# An antibody Fv against a Sulfolobaceae nucleotidyltransferase domain

The surface this Fv covers is mostly helical, mixing charged side chains with exposed hydrophobic ones, and extends across an acidic loop to a neighbouring strand. It belongs to a polymerase beta nucleotidyltransferase domain-containing protein from Sulfolobaceae. Nothing here is measured: the structures and the effects on binding are all computed predictions.

Target sequence: MEISFFNELAEKLRPIFGKVAIILHGSRIKGNYYPASDLDVLIITEKCFGRKGLEIPYSFGEELNGIKLDYQVVCYENKDYWIVRNVLSSPNVILVDDFNEFKNKLVVQK

Starting Fv: VH: QVQLVQSGAEVKKPGASVKVSCKAFGYTFTSYAIHWVRQAPGQGLEWVGWIYPSSGRTNYAQKFQGRVTMTRDTSISTAYMELSRLRSDDTAVYYCARYNRILSAFDIWGQGTMVTVSS VL: DIQMTQSPSSVSASVGDRVTIACRASESTYGDLNWYQQRPGKAPQLLIYAASKLYSGVPSRFSGSGSGTDFTLTINSLQPEDFATYYCQQRLRLPFTFGGGTKLEIK

Numbering is sequential along each chain. Antibody residues carry a VH or VL label, and unlabelled residues are the target's. Initially, CDR-H2 surrounds Glu62 and Glu63 in the loop, while CDR-H3, CDR-L1 and CDR-L3 lie against the helices. Each variant is built on and compared with the baseline, the best design so far.

## The VL loops against the helices

Together, VL Arg93Leu and VL Leu94Lys are predicted to stabilize the complex greatly. VL Arg93 pairs with Glu55 but sits near the like charge of Lys52, whereas leucine packs against both. VL Lys94 exchanges contacts with Ser59 for a salt bridge to Glu62. Relieved repulsion and the new ion pair may each help, and both substitutions enter the baseline.

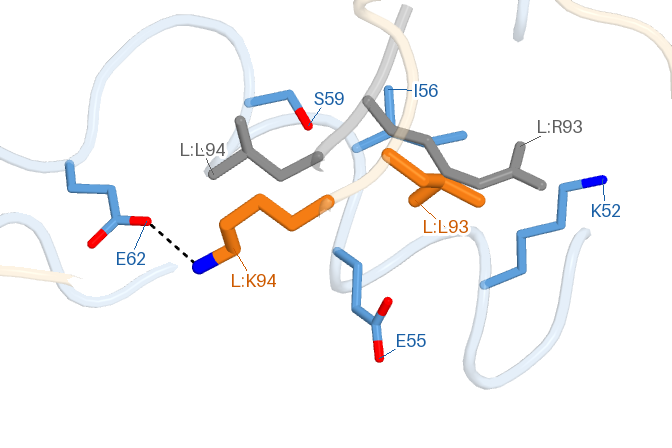
VL Arg93Leu and VL Leu94Lys near Lys52, Glu55, Ser59 and Glu62, with old side chains gray, new ones orange and target residues blue. Only one of the repeated predictions is pictured each time, with dashes for its possible hydrogen bonds; a bond that most other predictions lack is treated as absent in the text.

VL Asp32Phe is predicted to improve binding and is carried forward. The aspartate has no consistent partner in the baseline, while the ring lies against Lys12, Ile16 and Phe60. Covering this largely nonpolar patch probably outweighs the hydrogen bonds that VH Tyr99 loses to the target backbone.

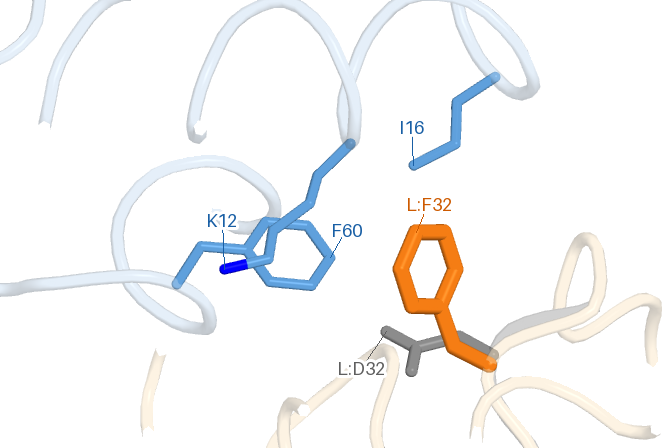
VL Asp32Phe beside Lys12, Ile16 and Phe60.

## Around the acidic loop and Lys12

Combining VH Arg57Glu with VL Arg91Lys is predicted to impair binding severely, so the baseline stands. VH Arg57 forms a salt bridge with Glu63, bonds to the Gly66 backbone and rests against Lys68; glutamate only grazes Lys68. VL Lys91 preserves the hydrogen bond to the Ser59 backbone. The contacts cast suspicion on the charge reversal, although neither substitution is tested alone.

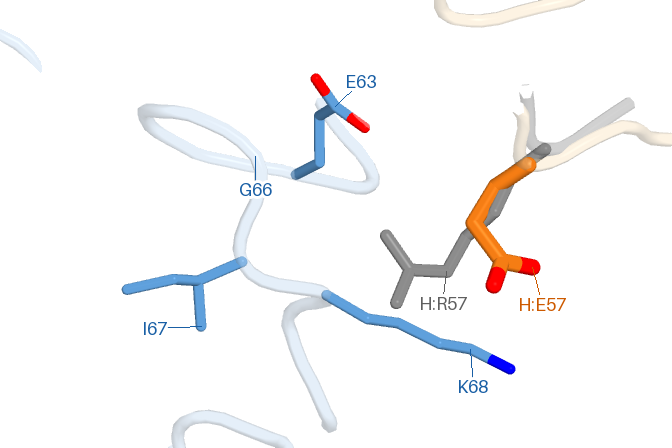
VH Arg57Glu with Glu63, Gly66, Ile67 and Lys68.

With VH Ser104Asp, the complex is predicted to be more stable, and this becomes the baseline. Serine hardly reaches Lys12 and Phe60, but aspartate packs against both and forms a salt bridge with the lysine. That charge pairing is the likely benefit, accompanied by hydrogen bonds from VH Asn59 to Glu62 and from the VL Lys94 backbone to Ser59.

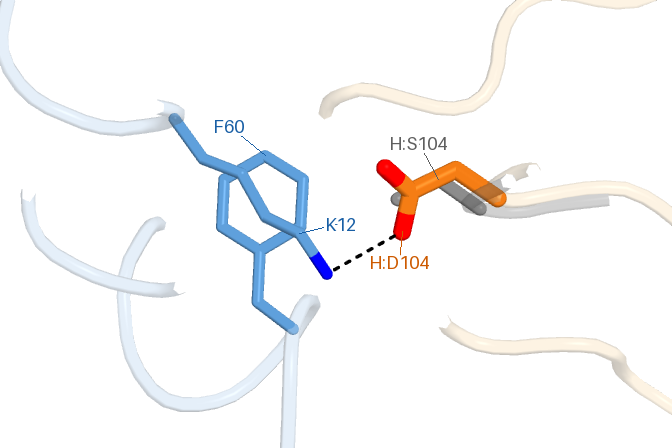
VH Ser104Asp next to Lys12 and Phe60.

The pair VL Phe32Leu and VL Arg91Ser is predicted to destabilize the complex and is dropped. Leucine retains Phe60 but loses Lys12 and Ile16, and serine gives up the bond to the Ser59 backbone. Both smaller side chains reach less of the target, so either could be responsible.

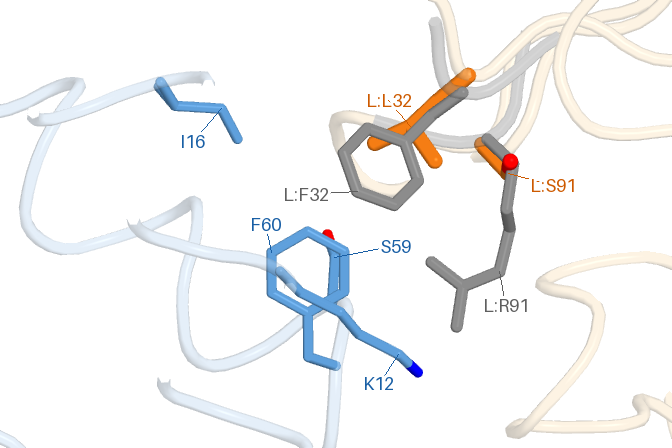
VL Phe32Leu and VL Arg91Ser with Lys12, Ile16, Ser59 and Phe60.

For VH Ser55Tyr, the prediction is impaired binding, and serine stays. The ring gains packing against Gly66 and Lys68 at the expense of a hydrogen bond to Glu63. Nearby, VH Arg57 loses its Glu63 salt bridge and ends up close to the positive Lys68, suggesting that the added bulk disturbs the polar network.

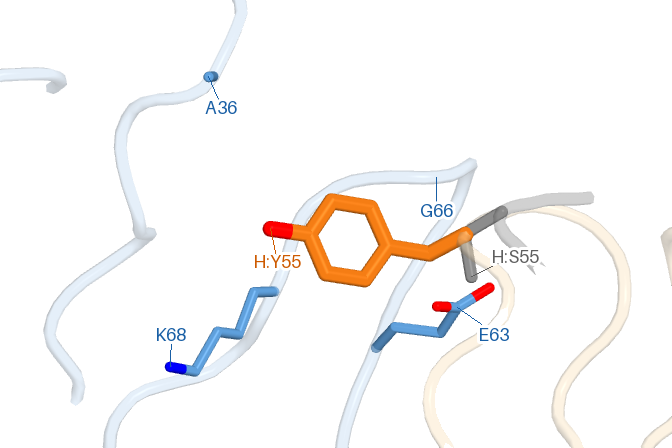
VH Ser55Tyr near Glu63, Gly66 and Lys68.

A variant carrying VH Tyr52Arg and VL Glu27Met is predicted to destabilize the complex markedly and is set aside. The Fv shifts on the target, with VH Arg52 engaging Tyr58 and Asp70 where tyrosine held Glu62 and Glu63. Methionine trades the Lys52 salt bridge for contact with Phe49. The new interactions apparently cannot replace the old, but the rearrangement makes the cost hard to apportion.

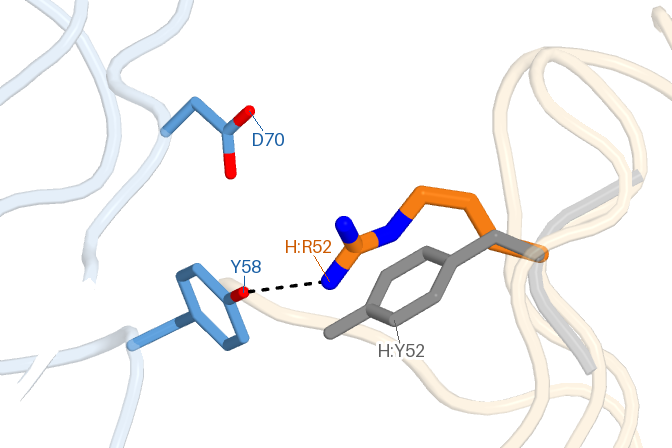
VH Tyr52Arg with Tyr58 and Asp70, the old binder superimposed on the new pose.

## The CDR3 loops and the helical face

Restoring two starting residues through VH Asp104Ser and VL Leu93Arg is predicted to impair binding greatly, and neither is kept. The Lys12 salt bridge disappears, and arginine regains its pairing with Glu55 while giving up leucine's packing against Lys52 and Ile56. The loss exceeds the earlier gain from VH Asp104 alone, which suggests that VL Leu93 also matters.

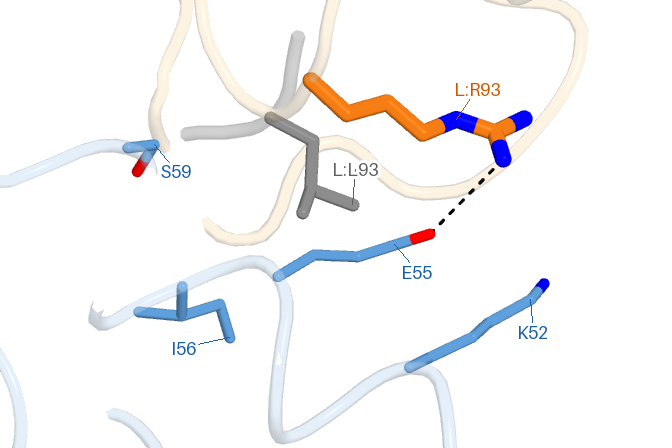
VL Leu93Arg among Lys52, Glu55, Ile56 and Ser59.

VH Asp104Tyr brings a large predicted destabilization, so aspartate remains. Tyrosine still touches Lys12 but loses the salt bridge and the Phe60 contact. Since serine also trails aspartate, this site seems to prefer a compact negative side chain.

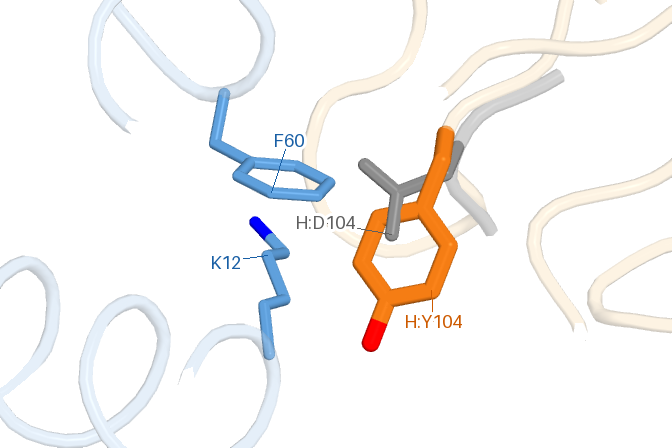
VH Asp104Tyr beside Lys12 and Phe60.

The substitution VH Arg101Gly is predicted to impair binding and is not retained. The backbone hydrogen bond to Lys12 survives, but packing against Phe5 and the Glu8 salt bridge go with the side chain. Glycine's flexibility might add to the cost.

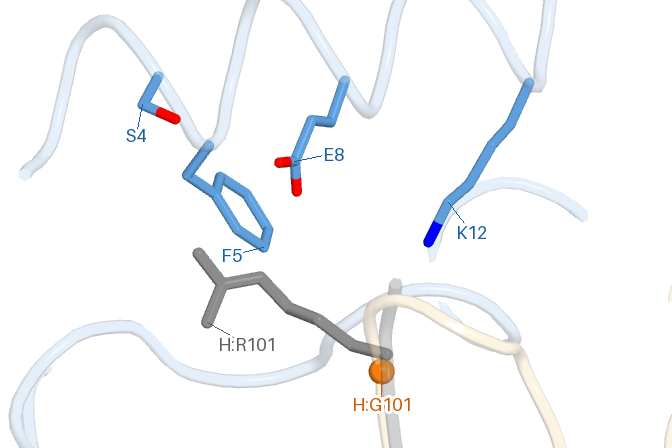
VH Arg101Gly with Ser4, Phe5, Glu8 and Lys12.

VH Ile102Val leaves predicted binding essentially unchanged, and the baseline keeps isoleucine. Either residue merely brushes Glu8, so removing one methyl group probably takes little from the interface.

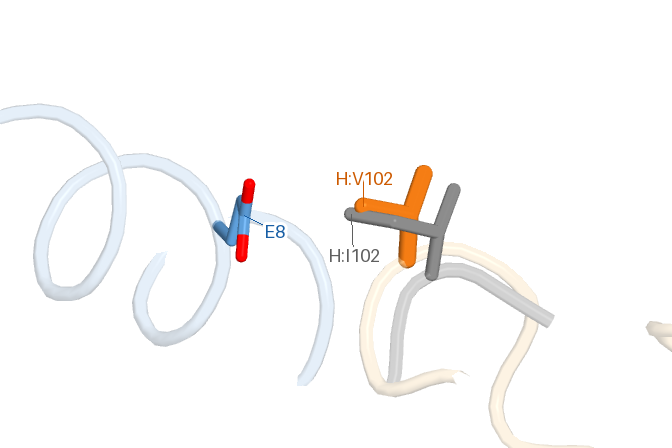
VH Ile102Val next to Glu8.

## From CDR-H2 across to the helices

With VH Ser54His, predicted stability is about the same, and the substitution is not adopted. Serine's hydrogen bond to Glu63 gives way to packing against Asn65 and Gly66 and a bond to the Gly66 backbone. This looks like an even exchange.

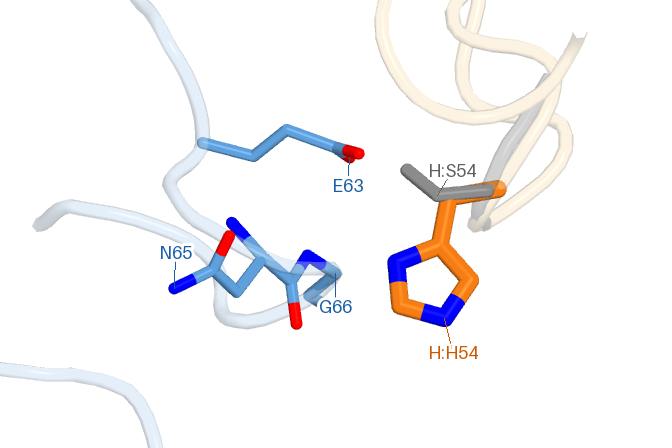
VH Ser54His near Glu63, Asn65 and Gly66.

On its own, VH Tyr52Arg is predicted to destabilize the complex strongly, so tyrosine stays. Arginine touches Glu63 but loses both the packing against Glu62 and the bond to its backbone, while VH Arg57 comes near the like charge of Lys68. Even beside an acidic loop, a positive charge appears to be a poor substitute for a ring that fits.

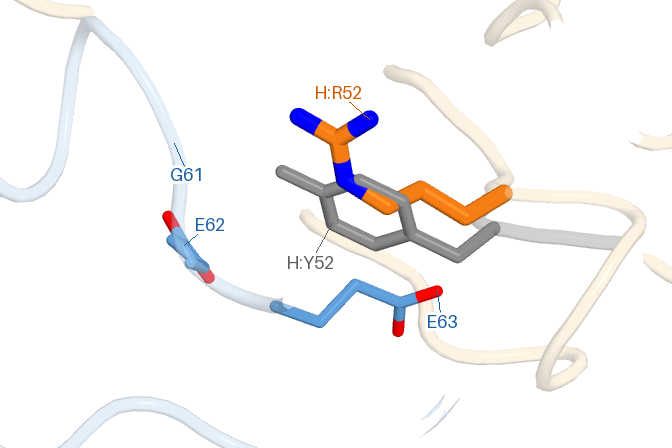
VH Tyr52Arg with Gly61, Glu62 and Glu63.

VL Tyr30Leu is predicted to impair binding sharply and is discarded. Tyrosine spans Ile16 and Phe49, whereas leucine reaches only Ile16, and VL Leu92 loses its own contact with that residue. The ring's reach seems to count here, beyond simple hydrophobicity.

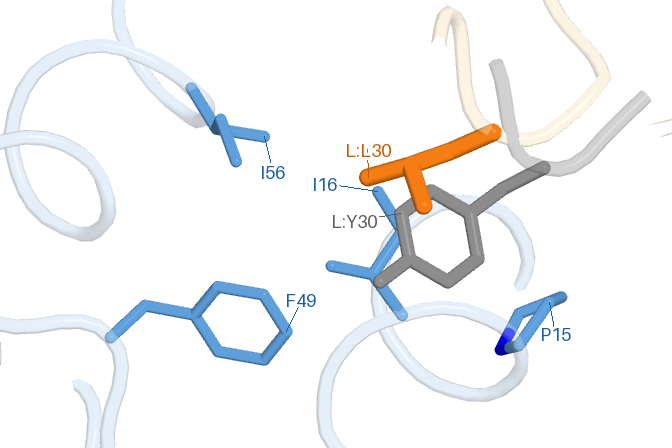
VL Tyr30Leu among Pro15, Ile16, Phe49 and Ile56.

For VL Leu93His together with VL Lys94His, the prediction is a far less stable complex, and the baseline holds. The substitutions replace a leucine lying against Lys52, Glu55 and Ile56 and a lysine paired with Glu62. The variant cannot be placed reliably on the target, so there are no trustworthy new contacts to explain the result.

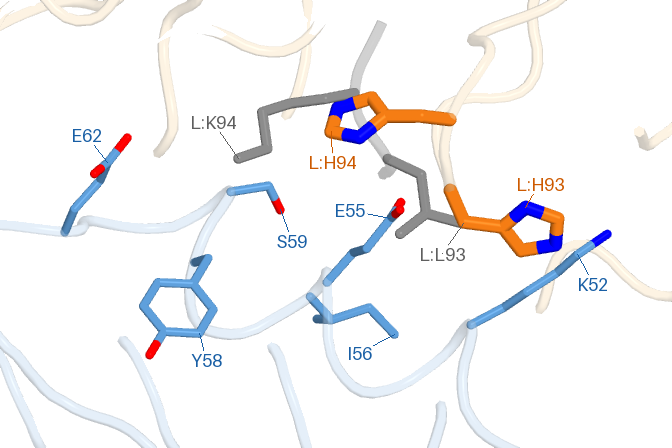
VL Leu93His and VL Lys94His with Lys52, Glu55, Ile56, Ser59 and Glu62.

VH Arg101Asn is predicted to destabilize the complex and is left out. Like glycine, asparagine keeps the backbone bond to Lys12 but loses Phe5 and Glu8. The shared result points to arginine's length and charge more than to flexibility peculiar to glycine.

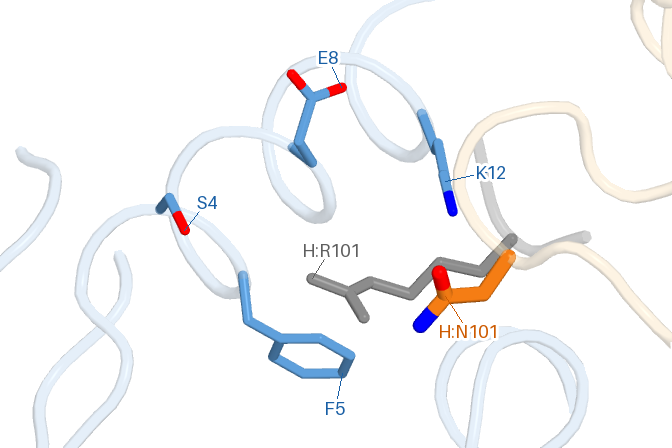
VH Arg101Asn near Ser4, Phe5, Glu8 and Lys12.

## The interface as a whole

The best design carries VH Ser104Asp, VL Asp32Phe, VL Arg93Leu and VL Leu94Lys. It is predicted to bind far better than the starting Fv, and its interface is modelled with confidence.

Its sequence: VH: QVQLVQSGAEVKKPGASVKVSCKAFGYTFTSYAIHWVRQAPGQGLEWVGWIYPSSGRTNYAQKFQGRVTMTRDTSISTAYMELSRLRSDDTAVYYCARYNRILDAFDIWGQGTMVTVSS VL: DIQMTQSPSSVSASVGDRVTIACRASESTYGFLNWYQQRPGKAPQLLIYAASKLYSGVPSRFSGSGSGTDFTLTINSLQPEDFATYYCQQRLLKPFTFGGGTKLEIK

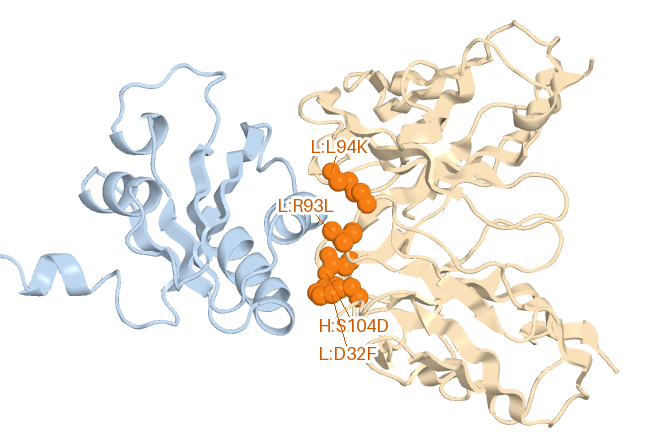
The whole final complex, with the target pale blue, the Fv pale orange and side chains that differ from the start as orange spheres.

Over the helices, the predictions favor nonpolar coverage with well-placed charges. Aromatic rings at VL 30 and VL 32 cover Ile16, Phe49 and Phe60, and leucine at VL 93 lies along Lys52, Glu55 and Ile56. A short acid at VH 104 meets Lys12, and a long basic side chain at VH 101 reaches Phe5 and Glu8.

At the acidic loop, they favor tyrosine at VH 52 and a small hydrogen-bonding residue at VH 55. Arginine at VH 57 and lysine at VL 94 complement Glu63 and Glu62, although their support comes only from paired substitutions. There is some latitude at VH 54 and VH 102, which tolerate histidine and valine respectively.

The predictions argue against arginine at VH 52, tyrosine at VH 55 or VH 104, and shorter side chains at VL 30 or VH 101. With less certainty, they also disfavor an acid at VH 57 and a positive charge at VL 93, next to the target's Lys52.